Designing a nanobody against a Klebsiella oxidoreductase

A surface that mixes charged and nonpolar groups poses a chemical problem: a binder has to cover the greasy patches while finding partners for the polar groups it takes out of water. The site here, on an SDR family NAD(P)-dependent oxidoreductase from Klebsiella pneumoniae, is such a surface. Its helices put arginines, glutamines and acids beside proline, alanine and leucine, and neighbouring strands add more nonpolar side chains.

Target sequence: MARVVVITGGGTGIGAACPRLMRAAGDRVFITGRREAPLQAVADETGATALVGDAADGEVWRQRLLPAILDQTGGIDVLICSAGGQSAKADRRE

Starting nanobody: EVQLQASGGGLVQPGGSLRLSCAASGITVSRYVMSWYRQAPGKQREVVATINKKGELFYQDSVEGRFTISRDMAKNTVYLQMNSLKPEDTAVYFCNAFSTEGGYREYWGQGTQVTVSS

The two are predicted to dock like this:
């Protein structure tokens, strides 16, 4: 019954507070980001699973992040974009 | 020690086929997300095909229908069958493995050159 939650940019910006709260609620949490070390530090603290990769890159999302999530789950229930990552800012090219 | 040995590249005419092999040692391919990447001169490395641990297949749009990723568990080897090759497929192709079991681990093979030229 646990929700599957993916937090993009979870190793920066948001820090550990969001993953910590969601793990405490019983959610299965994945965090993504470009830099391994900050991401792994949050994962170690909270029990979230770190997936290194830039979720804003469509091929990285489709061929790196999503395959790993689907290996461990049946899909994604909640997708959280970190601060500054709204879909209305689609003209950003990162 | 982990090694990913990529081979099977070469020179082919447009419309031709090649099969790349990635023989792994030090890891078991079915326990990793396995991918083929390519890098053309002056371009960034890009992922073209992926097989996850469950065996689900993922492709870049430009190669879907032409390329097939597969694995042979007995030989601990991942393949990329490349059909209907085009000049824009010219690149060095790299095998990649990653896993999050027991911490983040990622390995890269050395590349094999694919050249599609008339």
């Amino acid at each position: 019954m646990a929700r599957v939650v993916v937090i993009t940019g979870g190793g920066t910006g948001i820090g550990a507070a969001c993953p910590r709260l969601m793990r405490a609620a019983g959610d299965r949490v994945f965090i993504t980001g470009r830099r391994e070390a900050p991401l792994q530090a949050v994962a170690d603290e909270t029990g979230a699973t770190a997936l290194v990769g830039d979720a804003a890159d469509g091929e990285v999302w489709r061929q790196r992040l999503l395959p790993a999530i689907l290996d461990q789950t049946g899909g994604i229930d909640v997708l959280i974009c970190s601060a500054g990552g709204q879909s209305a800012k689609a003209d950003r090219r990162e | 020690e982990v090694q990913l040995q990529a081979s099977g590249g070469g020179l082919v005419q447009p419309g031709g086929s090649l099969r790349l092999s990635c023989a792994a040692s030090g890891i078991t391919v079915s326990r990793y997300v396995m991918s083929w990447y390519r890098q053309a001169p002056g371009k960034q490395r890009e992922v073209v095909a992926t097989i996850n641990k469950k065996g689900e297949l993922f492709y870049q749009d430009s190669v879907e229908g032409r390329f097939t990723i597969s694995r042979d568990m007995a030989k601990n080897t991942v393949y990329l069958q490349m059909n209907s090759l085009k000049p824009e497929d010219t690149a060095v192709y790299f095998c990649n493995a990653f896993s999050t079991e027991g911490g983040y681990r990622e390995y890269w093979g050395q590349g094999t050159q694919v050249t599609v030229s008339s």

All structures and binding effects here, however plausible, are computed and not measured. Residues are numbered sequentially along each chain, with no antibody numbering scheme. Each variant makes substitutions in the parent sequence, meaning the best nanobody so far, whose three binding loops are called CDR1, CDR2 and CDR3.

1. What would you expect changing asparagine 52 to arginine and phenylalanine 58 to aspartate to do to binding? Prediction: Probably weaken it greatly. In the parent's CDR2, Asn52 hydrogen bonds to the target's Asp71 and Pro67 backbone, while Phe58 lies against the target's Gln63, Pro67 and Leu70. The variant cannot be placed reliably on the target. Crowding at 52 or lost nonpolar contact at 58 could be responsible.

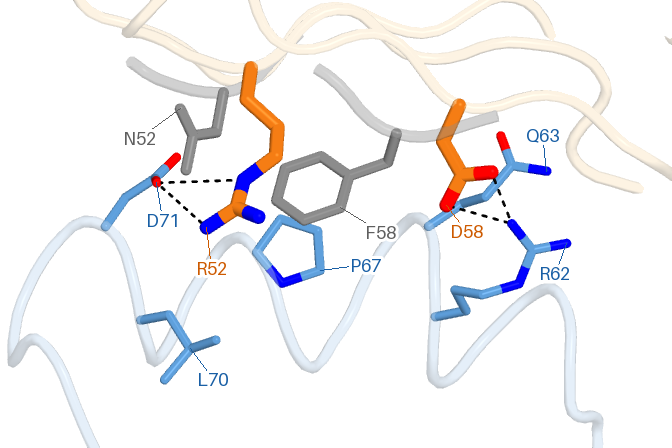
Asparagine 52 to arginine and phenylalanine 58 to aspartate, with old side chains in gray, new ones in orange, and target residues including Pro67, Leu70 and Asp71 in blue. These views use one predicted model apiece and draw its polar contacts as dashes; only those that persist from model to model count as bonds in the text.

2. Relative to the parent sequence, would phenylalanine 98 to valine with threonine 100 to valine raise or lower binding? Prediction: Lower it sharply, most likely. In CDR3, Phe98 rests against the target's Arg64 and Ala68, and Thr100 hydrogen bonds to the target's Gln72. Valine shortens the first side chain and removes the hydroxyl of the second. No dependable complex emerges, and either loss may matter.

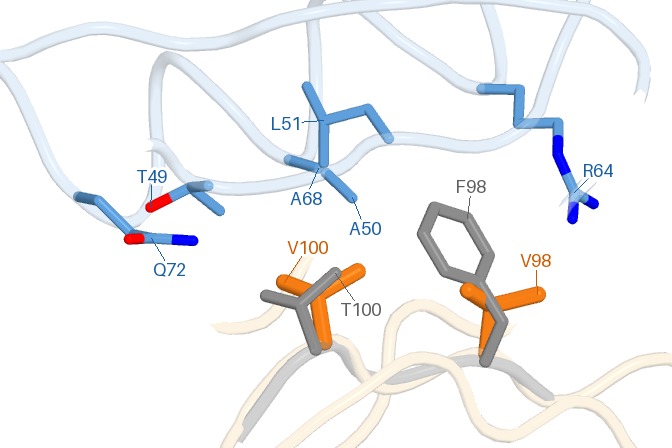
Phenylalanine 98 to valine and threonine 100 to valine, overlaid on the parent's pose near target Arg64, Ala68 and Gln72.

3. Is combining asparagine 52 to tyrosine, phenylalanine 98 to glutamate and glutamate 101 to proline likely to harm binding? Prediction: Yes, likely very harmful. The binder's Glu101 has no consistent contact to lose, but the other substitutions put a bulky ring in place of a compact hydrogen bonder and a charge in place of a nonpolar ring. Proline may also constrain CDR3. With the variant's placement uncertain, these remain possibilities.

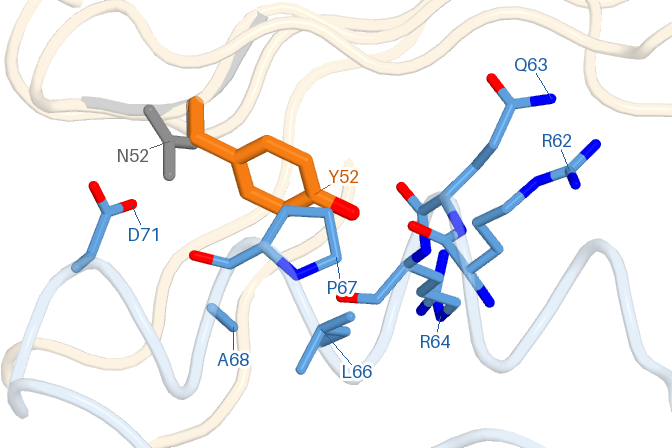
Asparagine 52 to tyrosine, overlaid on the parent's pose near target Pro67, Ala68 and Asp71.

4. Judge the variant with threonine 50 to lysine and tyrosine 59 to arginine: does binding drop? Prediction: Yes, it is expected to drop steeply. The binder's Thr50 sits against target Gln63 and Pro67, hydrogen bonding with the glutamine, and its Tyr59 bonds through the backbone to target Arg62. The variant finds no convincing fit. Long cationic side chains may suit this close-fitting, arginine-bearing surface poorly.

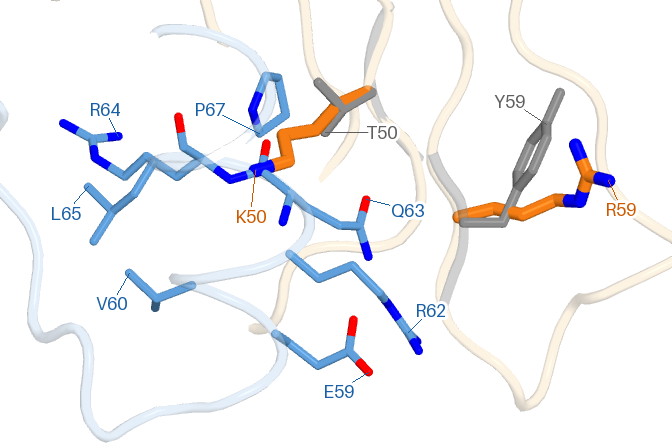
Threonine 50 to lysine and tyrosine 59 to arginine, overlaid on the parent's pose near target Arg62, Gln63 and Pro67.

5. Does tyrosine 104 to lysine make the nanobody a less effective binder? Prediction: Yes, likely less effective. Tyr104 lies against the target's Glu36 and Val52 and hydrogen bonds to its Arg64. Lysine holds no lasting contact, and the binder's Phe98 also loses touch with target Ala68. A flexible cation seems a poor replacement for the ring, even with an acid nearby.

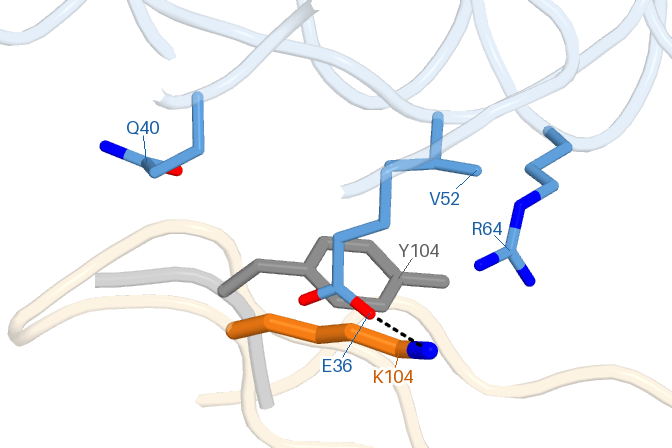
Tyrosine 104 to lysine, beside target Glu36, Gln40, Val52 and Arg64.

6. What happens to binding with asparagine 52 to serine and threonine 100 to aspartate? Prediction: It likely goes far down. There is no trustworthy bound structure to inspect. Serine may be too short to bridge the target's Pro67 and Asp71 as asparagine does, and aspartate brings a charge near the target's nonpolar Leu51, but their effects cannot be separated.

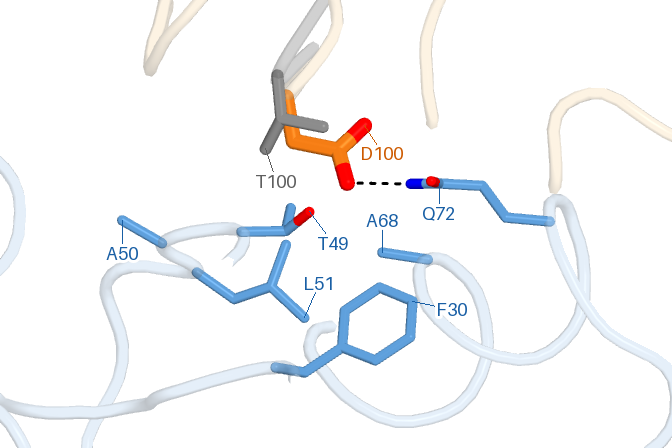
Threonine 100 to aspartate, beside target Thr49, Leu51, Ala68 and Gln72.

7. What would you expect serine 35 to threonine and glutamate 56 to aspartate to do to binding, if anything? Prediction: Probably weaken it greatly. The binder's Ser35 only grazes target Gln63, and its Glu56 sits near the like charge of target Asp71. Both substitutions are conservative, yet the variant has no well-defined position on the target. The contacts do not explain so large a loss.

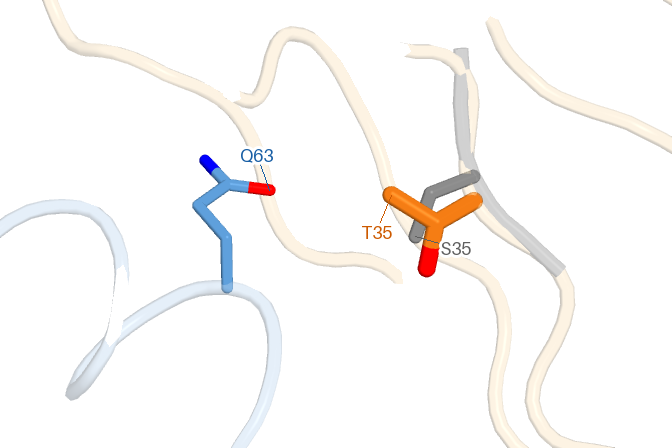
Serine 35 to threonine, beside target Gln63.

8. Would lysine 53 to alanine with glutamate 101 to valine raise or lower binding relative to the parent sequence? Prediction: Raise it, most likely. Ala53 gives up the lysine's side-on contact with target Asp71 but keeps the backbone hydrogen bond to it, suggesting that the long side chain is dispensable. Position 101 has no stable contact before or after, while the binder's Val33 gains one with target Pro67. Neither substitution can take sole credit, and both pass into the new parent sequence.

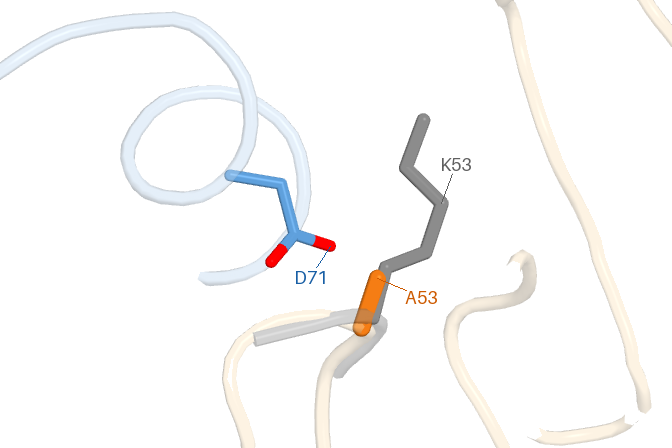
Lysine 53 to alanine, beside target Asp71.

9. Is tyrosine 104 to phenylalanine likely to harm binding? Prediction: No, likely neutral. The ring still meets the target's Glu36 and Val52, though the hydrogen bond to its Arg64 disappears, as does the contact between binder Val33 and target Pro67. Set beside the lysine result, this suggests that the ring matters more than its hydroxyl. The parent keeps tyrosine.

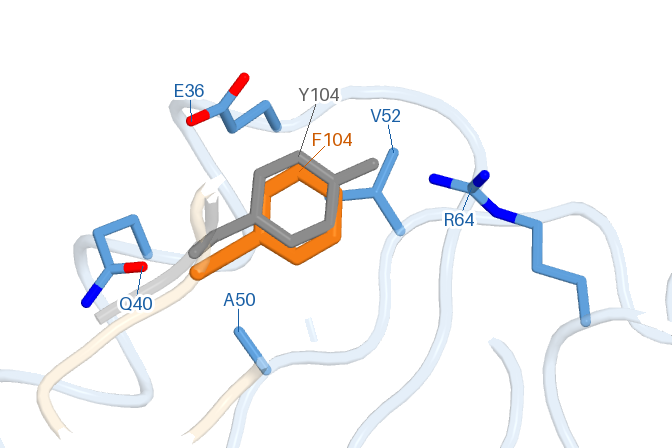
Tyrosine 104 to phenylalanine, beside target Glu36, Val52 and Arg64.

10. Judge the serine 35 to isoleucine variant: does binding drop? Prediction: No, it is expected to climb. Where serine brushes target Gln63, isoleucine rests against target Arg64, whose long side chain offers nonpolar surface as well as charge. That contact apparently outweighs some costs: the binder's Val33 and Val47 lose contact with target Pro67 and Glu59 respectively, its Thr50 loses a backbone hydrogen bond to target Gln63, and its Asp61 approaches the like-charged target Glu59. Ile35 is carried forward.

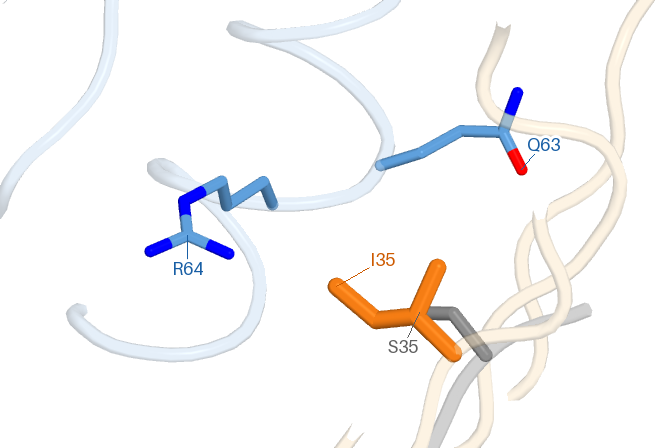
Serine 35 to isoleucine, beside target Gln63 and Arg64.

11. Does valine 33 to leucine make the nanobody less effective at binding? Prediction: Yes, likely less effective. Valine touches the target's Ala68, and leucine reaches its Arg64 and Pro67 as well, but the binder's Phe98 loses its own contact with Ala68. The larger side chain may crowd its neighbours, so touching more of the target need not mean a better fit.

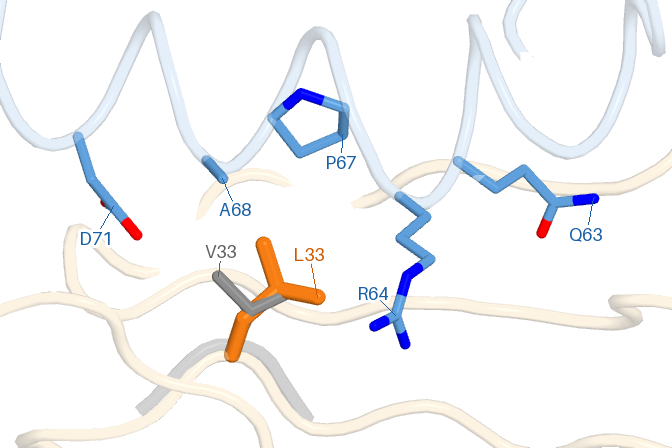
Valine 33 to leucine, beside target Arg64, Pro67 and Ala68.

12. What happens to binding in the threonine 100 to phenylalanine variant? Prediction: It likely falls a long way. In this parent, Thr100 sits against the target's Thr49 and Leu51 and hydrogen bonds to its Gln72. Phenylalanine touches all of these plus target Phe30 and Ala68, but cannot make the hydrogen bond, and the binder's Lys54 loses its packing against target Leu70. The position seems to suit a small side chain with a hydroxyl.

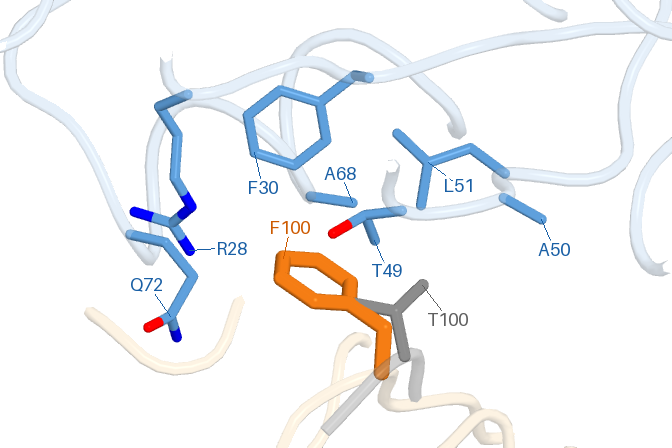
Threonine 100 to phenylalanine, beside target Phe30, Thr49, Leu51, Ala68 and Gln72.

13. What would you expect glutamate 56 to methionine, phenylalanine 98 to leucine and serine 99 to threonine to do to binding? Prediction: Probably strengthen it. Met56 replaces an acid near target Asp71 with a nonpolar chain against target Leu70. Leu98 keeps contact with target Arg64 but not Ala68, and position 99 still has no regular partner. The binder's Lys54 gains a hydrogen bond to the backbone of target Thr73, and its Tyr59 backbone gains one to target Arg62. Relief of charge repulsion is a plausible reason, though no variant isolates it. All three substitutions join the parent sequence.

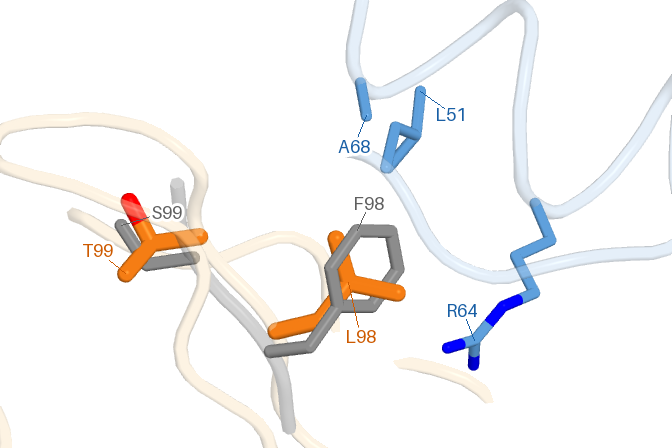
Phenylalanine 98 to leucine and serine 99 to threonine, beside target Leu51, Arg64 and Ala68.

14. Relative to the parent sequence, would valine 33 to isoleucine, phenylalanine 58 to histidine and tyrosine 104 to valine raise or lower binding? Prediction: Lower it greatly, most likely. The parent's Val33 and Phe58 both meet target Pro67, while its Tyr104 now spans target Glu36, Ala50, Leu51 and Val52. The variant yields no reliable complex. Losing the ring at 104 would fit earlier results, but added bulk at 33 or polarity at 58 could contribute.

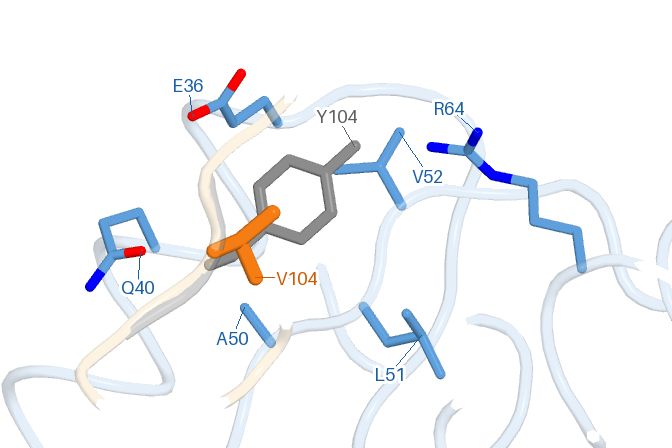
Tyrosine 104 to valine, overlaid on the parent's pose near target Glu36, Leu51, Val52 and Arg64.

15. Is threonine 50 to isoleucine with leucine 98 to valine likely to harm binding? Prediction: Yes, likely very harmful. Isoleucine lacks the hydroxyl that Thr50 offers to the backbone of target Gln63, and valine may not reach target Arg64 as leucine does. The variant's placement is too uncertain to check either idea.

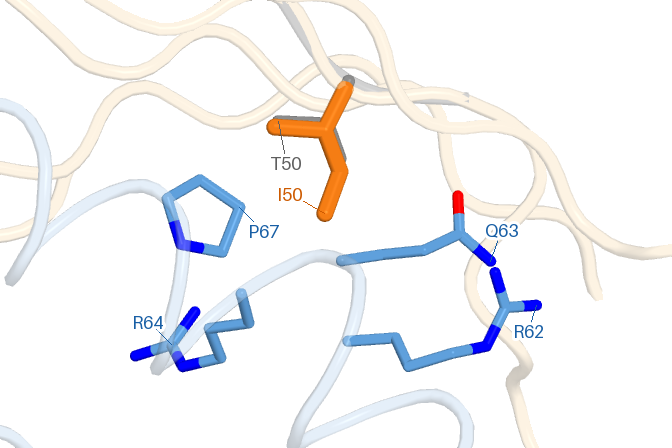
Threonine 50 to isoleucine, overlaid on the parent's pose near target Gln63 and Pro67.

16. Judge the glutamate 106 to glycine variant: does binding drop? Prediction: Yes, it is expected to drop sharply. Glu106 forms a salt bridge with the target's Arg64, and this substitution alone leaves the nanobody without a credible bound position. The lost charge pair is the simplest explanation, although glycine may also loosen CDR3.

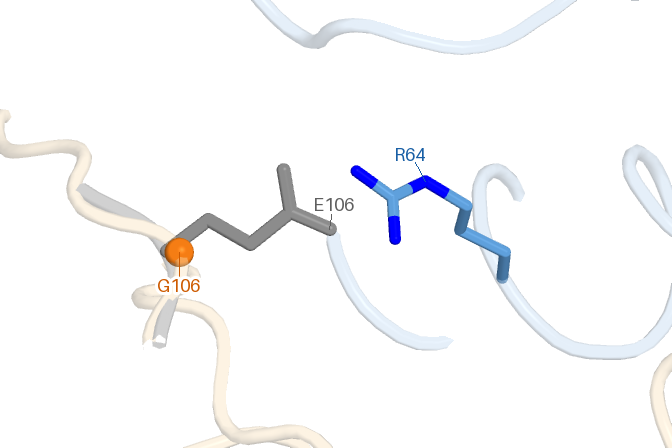
Glutamate 106 to glycine, overlaid on the parent's pose near target Arg64.

17. Does asparagine 52 to proline make the nanobody a less effective binder? Prediction: Yes, likely less effective. Proline only skims the target's Pro67 and Asp71, with none of asparagine's hydrogen bonds. Nearby contacts shift: the binder's Lys54 leaves target Leu70 and bonds to the Asp71 backbone, and its Val47 loses a hydrogen bond to target Gln63. New links from binder Thr50 to target Gln63 and from binder Leu98 to target Leu51 apparently do not compensate.

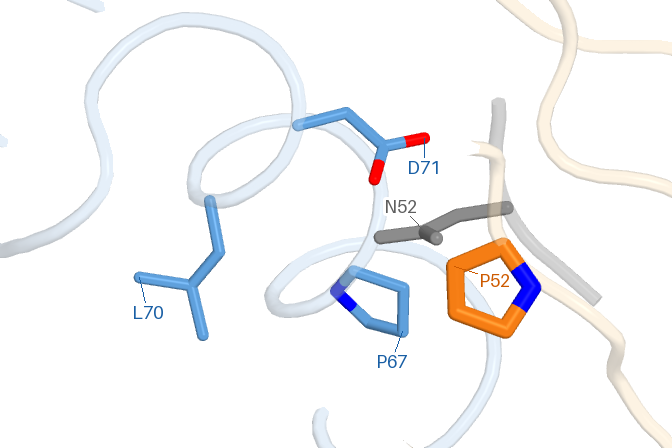
Asparagine 52 to proline, beside target Pro67, Leu70 and Asp71.

The best design overall is variant 13, which is predicted to bind far better than the starting nanobody and has a confidently modelled interface. It carries serine 35 to isoleucine, lysine 53 to alanine, glutamate 56 to methionine, phenylalanine 98 to leucine, serine 99 to threonine and glutamate 101 to valine.

Final sequence: EVQLQASGGGLVQPGGSLRLSCAASGITVSRYVMIWYRQAPGKQREVVATINAKGMLFYQDSVEGRFTISRDMAKNTVYLQMNSLKPEDTAVYFCNALTTVGGYREYWGQGTQVTVSS

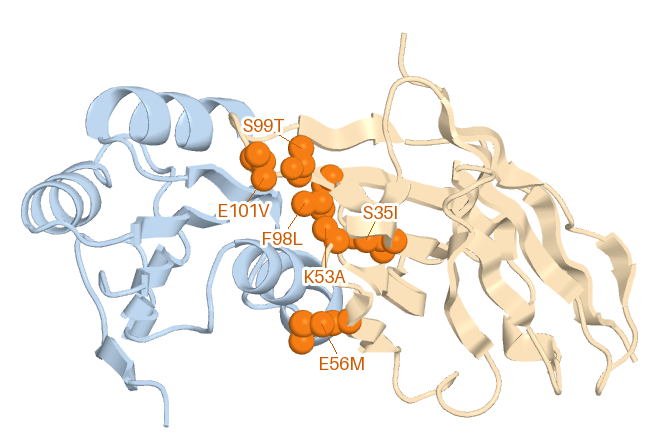
The whole final complex, with the target in pale blue, the binder in pale orange and the side chains that differ from the start as orange spheres.

The predictions favor a binder that follows the target's helical surface from Gln63 to Gln72. In CDR2, that means compact polar side chains at Thr50 and Asn52, hydrogen bonding to target Gln63, Pro67 and Asp71, with nonpolar Met56 and Phe58 covering target Leu70 and Pro67. The binder's Lys54 bonds to the target backbone, while position 53 can be small because it works through its own backbone.

Around the target's Arg64, the favored binder supplies aliphatic contact from Ile35 and Leu98, a hydrogen bond from framework Tyr37 and a negative charge from Glu106. Toward the target's strands, it keeps an aromatic ring at 104 and a small hydroxyl-bearing residue at 100.

The predictions argue against leucine at binder position 33, proline at 52, a large ring at 100, lysine at 104 and removing the acid at 106. Less certainly, since the evidence comes from combined substitutions, they also discourage an acid at 56, polar replacements at 58 and valine at 98.